# Mutating a minibinder against an RNase III domain-containing protein

The target was an RNase III domain-containing protein from the TACK group.

Target sequence: MVDYSSLSSVLMDKGLAELGDSLVNFLYSAAKSRVLGKFCGERVSNKVLAEALRRAGLRAELPRRVDVHVRGDAAEALIAYAWVSNLLRIDEAIDFLASHLERRLGEGEFEASIIAFSELLKLIWERFK

Starting binder: MYSRKDYEMMFLAFGSALKDYGVDINDQEAVLDYLENANEYYLKMKELYLEIVEKLEEFKKEE

Predicted structure:
Amino acid sequence: MVDYSSLSSVLMDKGLAELGDSLVNFLYSAAKSRVLGKFCGERVSNKVLAEALRRAGLRAELPRRVDVHVRGDAAEALIAYAWVSNLLRIDEAIDFLASHLERRLGEGEFEASIIAFSELLKLIWERFK
Amino acid sequence: MYSRKDYEMMFLAFGSALKDYGVDINDQEAVLDYLENANEYYLKMKELYLEIVEKLEEFKKEE
């Protein structure tokens, strides 16, 4: 297991981001499918993740001139880190995302997903500290 | 705590997440091979896969 000493090291870790790409799509698909009562395989866009990162206040922890892909990867890396370091359980993550999606999915999926992931990132950041 | 339906959705979600990497969720050997040869963080992803598969097999035996 990789030993991390700072949040910025986690946010820029490419190995965690690689896992996070798979993990985030798994979590969202599972959560959305539960809310809709039918399977929906979904890929979460970098735009959603980057905006969620910004709303969580984590954008300030990244270099100023990074593009949307690096920002999305940072969100994925942090979520992956939380899971592999036992800051976040898989059932907890699915339940959390489903709860937030249930409230807002009918009002527009793009905004609903941004809010759900922003709140998840805030939860993880609080546990990181 | 999770129902059979929950695990069925997780199985399909797992397959959707790996689809972009060319891995067929219905080919267990291919899934395990991918997860075992990815980066070190994927060990926990492999454990999750096995839990899902094992739980679904348990539900079948209880029918």
């Amino acid at each position: 297991m990789v030993d991390y000493s700072s949040l910025s090291s986690v946010l820029m870790d490419k190995g965690l981001a690689e896992l996070g790409d798979s993990l985030v799509n798994f979590l969202y698909s599972a959560a959305k499918s539960r809310v809709l009562g039918k399977f929906c395989g979904e890929r979460v866009s970098n735009k959603v993740l980057a905006e969620a990162l910004r709303r969580a206040g984590l954008r300030a922890e990244l270099p100023r001139r990074v593009d949307v892909h690096v920002r999305g990867d940072a969100a994925e890396a942090l979520i992956a880190y939380a899971w592999v370091s036992n800051l976040l359980r898989i059932d907890e993550a699915i339940d959390f995302l489903a709860s937030h999606l249930e409230r807002r999915l009918g009002e527009g999926e793009f905004e609903a997903s941004i809010i759900a992931f922003s709140e998840l990132l805030k939860l993880i950041w609080e546990r990181f500290k | 705590m999770y129902s059979r339906k929950d695990y069925e959705m997780m199985f399909l979600a797992f397959g959707s997440a790996l689809k972009d990497y060319g891995v067929d969720i219905n080919d267990q050997e291919a899934v395990l091979d991918y997860l075992e040869n990815a980066n070190e963080y994927y060990l926990k992803m492999k454990e999750l896969y096995l839990e899902i598969v094992e739980k679904l097999e348990e539900f079948k035996k209880e029918e």

All structures and binding changes were computed, and none was confirmed by measurement.

## Design 1

The binder received glutamate in place of Ser16, alanine in place of Leu18 and leucine in place of Met45. It was predicted to associate far less readily than the starting binder, which remained the running best. Leu45 still touched target Leu19 and Trp83 but no longer reached Ser22. Binder Asp20 also ended up near target Asp21, suggesting charge repulsion, though no single mutation could be blamed.

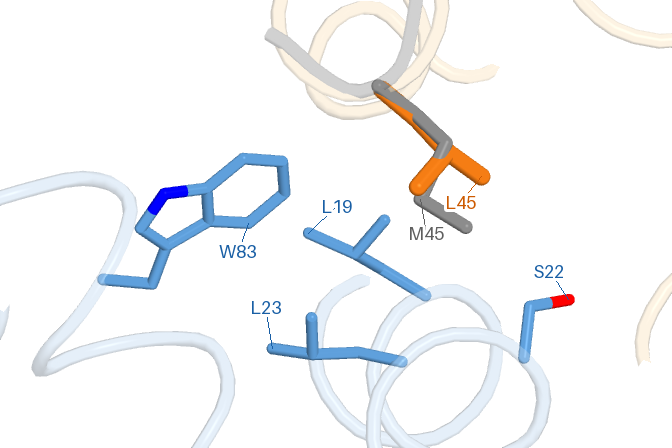
Leucine (orange) in place of binder Met45 (gray), with target Leu19, Ser22, Leu23 and Trp83 (blue). In every panel, a dashed line is a polar contact in that particular model; some don't hold up in repeat predictions, and the text doesn't count them.

## Design 2

With phenylalanine in place of binder Tyr42, predicted affinity improved over the running best. Removing the hydroxyl cost hydrogen bonds to target Ser22 and the Glu18 backbone, while the ring stayed against target Glu18 and Leu19. Those bonds may not have repaid the cost of stripping water from the hydroxyl. Phe42 was carried forward.

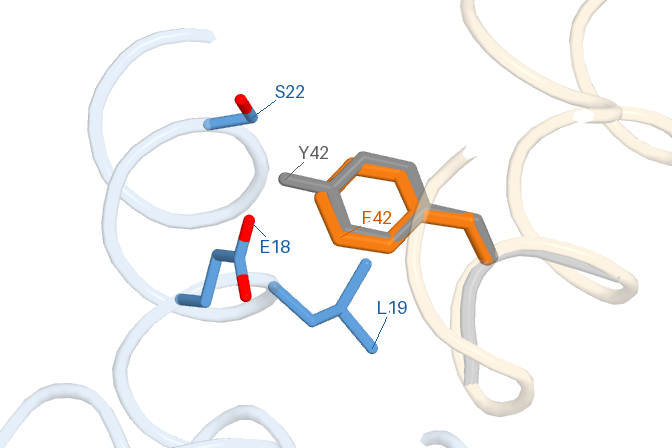
Phenylalanine in place of binder Tyr42, with target Glu18, Leu19 and Ser22.

## Design 3

The mutant with tryptophan in place of binder Ala13 was expected to bind far less avidly than the running best, and was dropped. The alanine methyl, on helix 1, had nestled among target Phe26, Ser29 and Ala30. The mutant could not be placed reliably, probably because this space was too small for an indole ring.

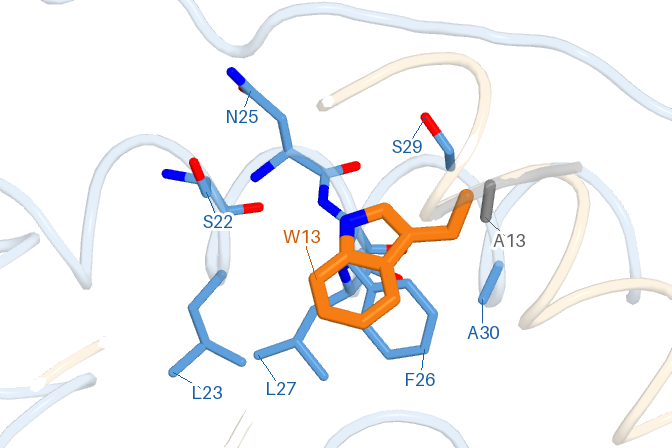
Tryptophan in place of binder Ala13, overlaid on the earlier pose, with target residues including Phe26, Ser29 and Ala30.

## Design 4

Within the binder, phenylalanine in place of Ser16 and lysine in place of Tyr21 increased predicted affinity. Ser16 had only grazed the target, whereas Phe16 lay against the target loop at Gly41, Glu42 and Arg43. Lys21 turned a hydrogen bond with target Asp21 into a salt bridge. Added packing, charge pairing or both may have helped, and both mutations were kept.

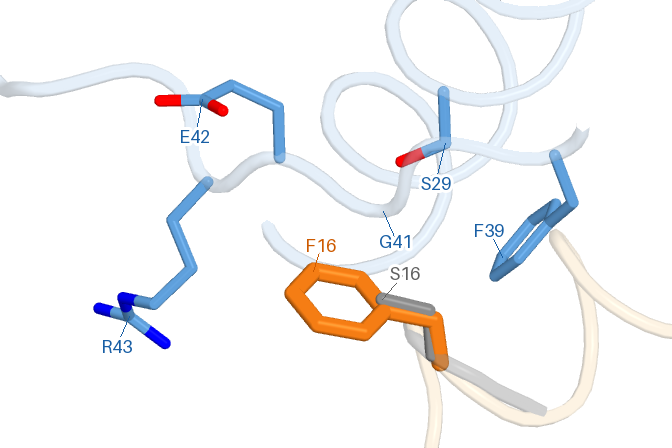
Phenylalanine in place of binder Ser16, with target Ser29, Phe39, Gly41, Glu42 and Arg43.

## Design 5

The binder received leucine in place of Met10, methionine in place of Phe14 and tyrosine in place of Lys44. It was predicted to associate far less readily than the running best, and was discarded. Met10 and Phe14 had rested on target Phe26, while Lys44 had hydrogen-bonded to target Asn86 and the Trp83 backbone. No dependable pose emerged, leaving the cause unresolved.

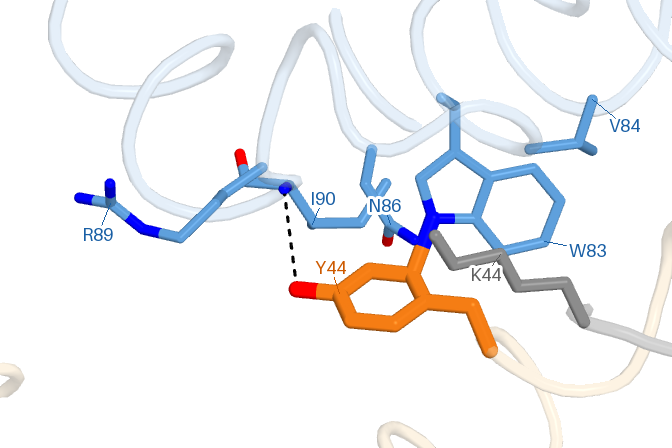
Tyrosine in place of binder Lys44, with target Trp83, Val84, Asn86, Arg89 and Ile90.

## Design 6

With glutamate in place of binder Leu12, glutamine in place of Phe16 and phenylalanine in place of Leu48, predicted affinity diminished, so the running best stood. Positions 12 and 48 kept their partners, but Gln16 lacked the ring's contact with target Arg43. Binder Tyr2 also lost its hydrogen bonds to target Arg34 and Asp95. Either loss could have contributed.

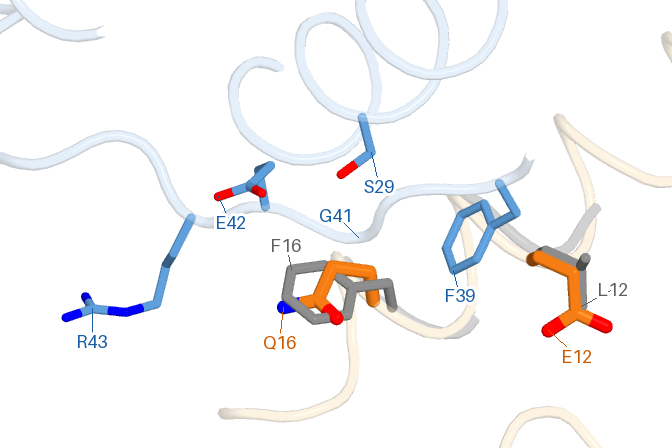
Glutamine in place of binder Phe16 and glutamate in place of Leu12, with target Phe39, Gly41, Glu42 and Arg43.

## Design 7

The mutant with lysine in place of binder Met9 was expected to bind much as the running best did, and was not adopted. Lys9 stayed against target Ser33 and Lys38, trading target Phe39 for Gly37. Its long aliphatic stem plausibly stood in for methionine.

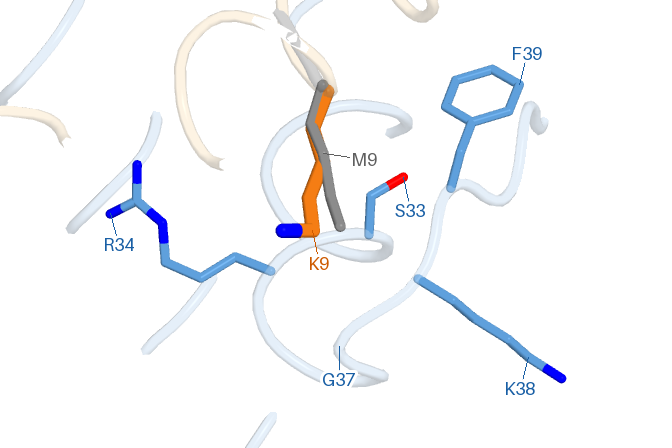
Lysine in place of binder Met9, with target Ser33, Arg34, Gly37, Lys38 and Phe39.

## Design 8

Within the binder, glutamate in place of Lys5, tyrosine in place of Phe14 and leucine in place of Phe42 sharply decreased predicted affinity. None was kept. Contacts at positions 5 and 14 were unchanged, but Leu42 left target Glu18 and only brushed Leu19. Binder Asn39 also lost its hydrogen bond to target Glu18. This pointed toward the missing ring without isolating it.

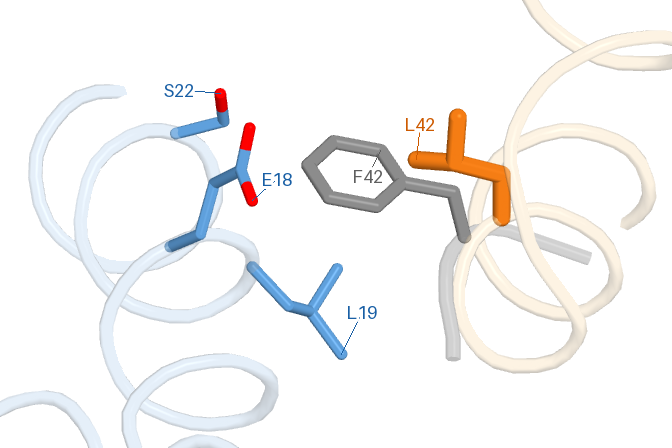
Leucine in place of binder Phe42, with target Glu18, Leu19 and Ser22.

## Design 9

The variant with isoleucine in place of binder Phe16 and leucine in place of Ala17 was predicted to associate far less readily than the running best, and was dropped. Ile16 met target Phe39 instead of Gly41, Glu42 and Arg43. Leu17 lost contact with target Asn25, and binder Tyr2 lost hydrogen bonds to target Arg34 and Asp95. Poorer loop coverage or crowding at position 17 may have been responsible.

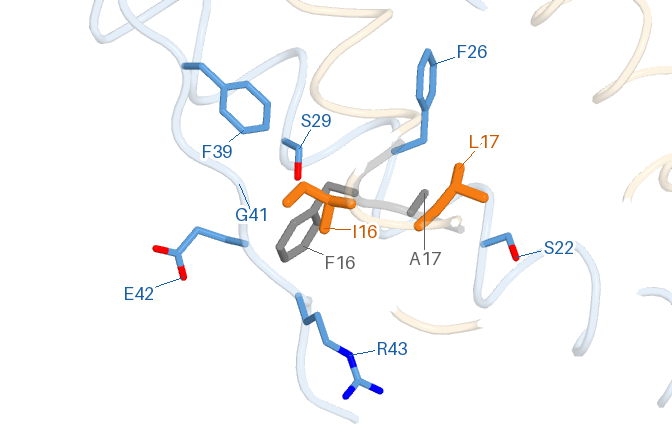
Isoleucine in place of binder Phe16 and leucine in place of Ala17, with target residues including Ser22, Phe26, Phe39 and Arg43.

## Design 10

With isoleucine in place of binder Tyr2, phenylalanine in place of Met9 and methionine in place of Phe42, computed affinity fell, and the running best stood. Phe9 added contacts with target Arg34 and Gly37. However, Ile2 could not reproduce tyrosine's hydrogen bonds to target Arg34 and Asp95, and Met42 missed target Glu18. These losses may have outweighed the added packing.

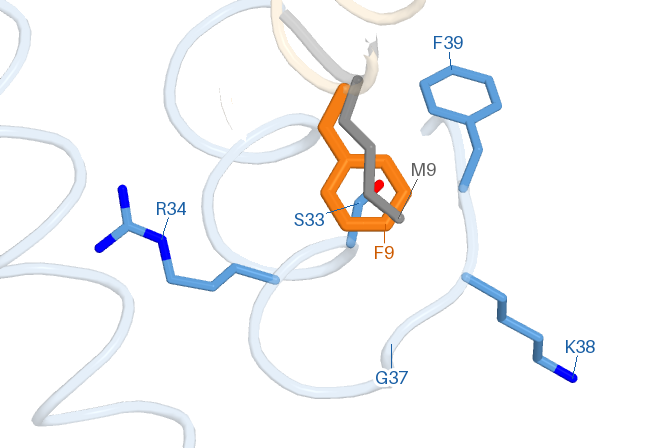
Phenylalanine in place of binder Met9, with target Ser33, Arg34, Gly37, Lys38 and Phe39.

## Design 11

The mutant with valine in place of binder Ala13 and threonine in place of Leu48 was expected to bind far less avidly than the running best, and was discarded. Both original residues had touched target Phe26, with Leu48 also reaching target Trp83 and Ile90. Branched valine may have overfilled the alanine site, but the pose was too uncertain to tell.

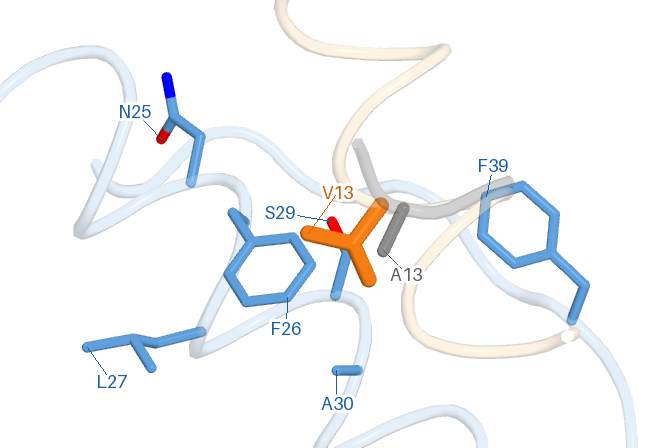
Valine in place of binder Ala13, overlaid on the earlier pose, with target residues including Phe26, Ser29 and Ala30.

## Design 12

Within the binder, tyrosine in place of Phe14 left predicted affinity about the same, and was not adopted. Either ring leaned on target Phe26, so the hydroxyl seemed to matter little. This suggested that the drop in design 8 involved its other mutations.

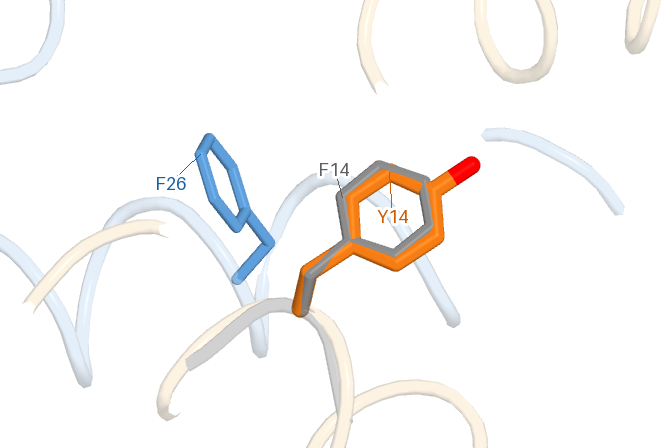
Tyrosine in place of binder Phe14, with target Phe26.

## Design 13

The variant with leucine in place of binder Asp6 and histidine in place of Phe14 was predicted to associate far less readily than the running best, and was dropped. Asp6 had lightly touched target Arg34, and Phe14 had contacted target Phe26. With no trustworthy pose, losing a complementary charge and placing a polar ring beside Phe26 were only possible explanations.

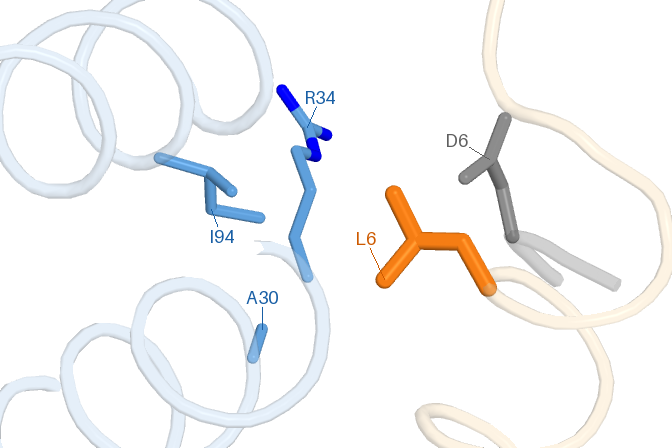
Leucine in place of binder Asp6, with target Ala30, Arg34 and Ile94.

## Design 14

With arginine in place of binder Lys5 and phenylalanine in place of Tyr41, predicted affinity fell far below the running best. Neither was kept. Lys5 had only skimmed target Gly37, whereas Tyr41 had lain against target Gly15, Leu16, Leu19 and Val84. The variant's placement was unreliable, and the earlier contacts did not explain such a large effect from conservative mutations.

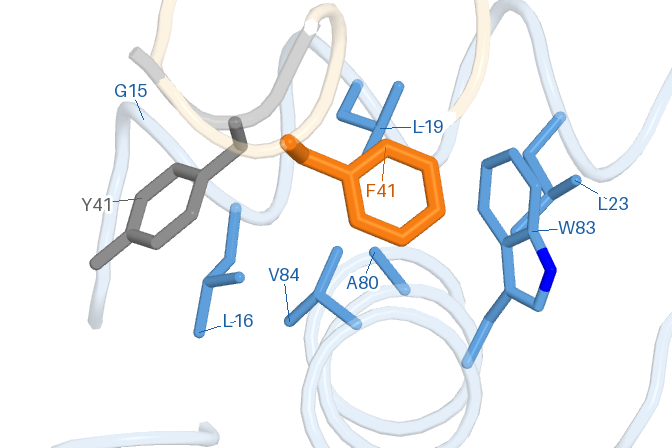
Phenylalanine in place of binder Tyr41, overlaid on the earlier pose, with target residues including Gly15, Leu16, Leu19 and Val84.

## Design 15

The mutant with aspartate in place of binder Ser3, leucine in place of Phe14 and glutamine in place of Asp20 was expected to bind more avidly than the running best. Position 3 still made no lasting contact, and Leu14 stayed on target Phe26. Gln20 replaced a salt bridge to target Arg43 with packing, and binder Met45 gained contact with target Leu23. Removing negative charge near target Asp21 may have helped, though no mutation was tested alone. All three were carried forward.

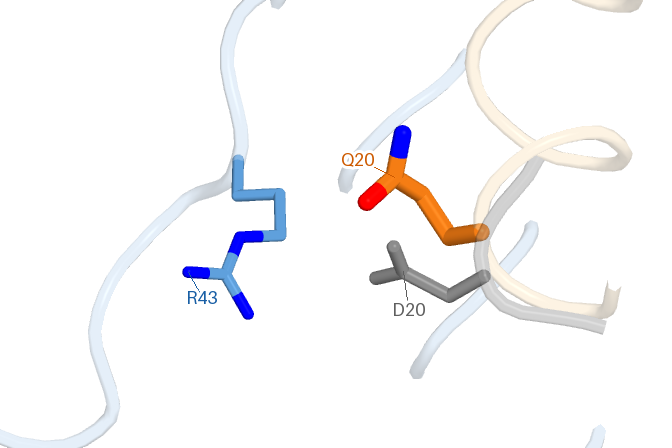
Glutamine in place of binder Asp20, with target Arg43.

## Design 16

Within the binder, serine in place of Ala13 and alanine in place of Leu48 left predicted affinity essentially unaltered, so the running best stood. Ser13 kept alanine's contacts and added a hydrogen bond to the target Ala30 backbone. Ala48 reached target Trp83 but no longer Phe26 or Ile90. The effects may have cancelled, or both may have been small.

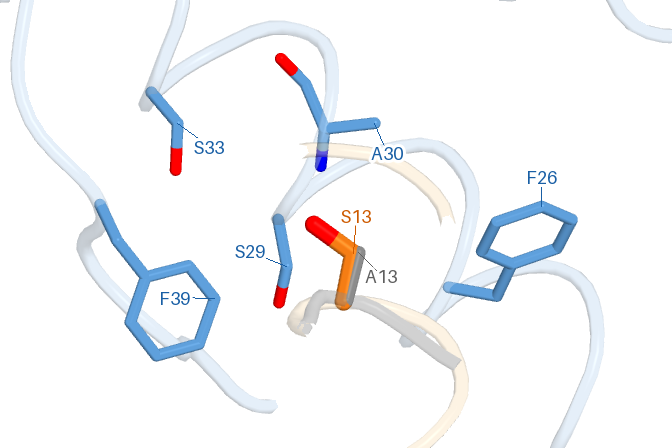
Serine in place of binder Ala13, with target Phe26, Ser29, Ala30, Ser33 and Phe39.

## Design 17

The variant with tyrosine in place of binder Leu12 and threonine in place of Ala17 was predicted to associate about as readily as the running best, and was not adopted. Tyr12 touched target Cys40 as well as Phe39. Thr17 stayed on target Ser22, exchanging packing against Asn25 and Phe26 for a hydrogen bond to the Phe26 backbone. The new contacts apparently brought no net benefit.

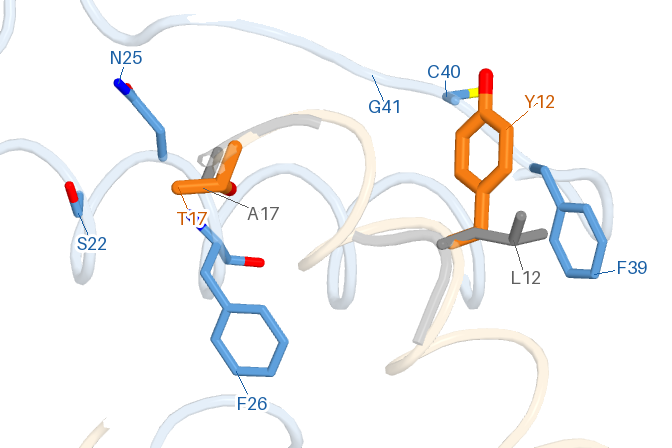
Threonine in place of binder Ala17 and tyrosine in place of Leu12, with target Ser22, Asn25, Phe26, Phe39 and Cys40.

## What the predictions favored

Design 15 was the overall best, with far better predicted binding than the starting binder. Its mutated residues were Asp3, Leu14, Phe16, Gln20, Lys21 and Phe42.

Final binder: MYDRKDYEMMFLALGFALKQKGVDINDQEAVLDYLENANEYFLKMKELYLEIVEKLEEFKKEE

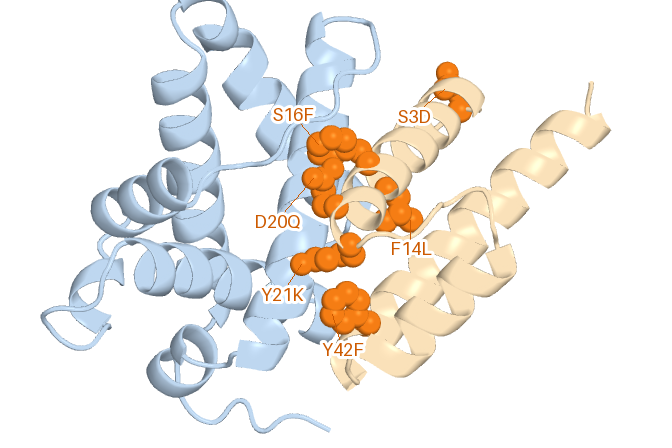
The final complex, with the target pale blue, the binder pale orange and side chains that differ from the start as orange spheres.

On binder helix 1, the predictions favored small residues at 13 and 17 against the target helix bearing Phe26, with hydrophobic support from positions 10 and 14. Serine at 13 and threonine at 17 were tolerated in combinations. The improved designs paired phenylalanine at 16, against the target's Gly41 to Arg43 loop, with lysine at 21 opposite target Asp21. A salt bridge from binder position 20 was dispensable.

On binder helix 3, they favored phenylalanine at 42 against target Glu18 and Leu19. The best design also retained Tyr41 and Met45 on target Leu19, and Lys44 and Leu48 on target Trp83. Binder Tyr2 and Asn39 supplied hydrogen bonds from loops.

The clearest thing to avoid was bulk at binder position 13. Designs that removed the ring at 16 or 42, put leucine at 17, or replaced Tyr2 or Tyr41 also had weaker predicted binding, although each carried other mutations too.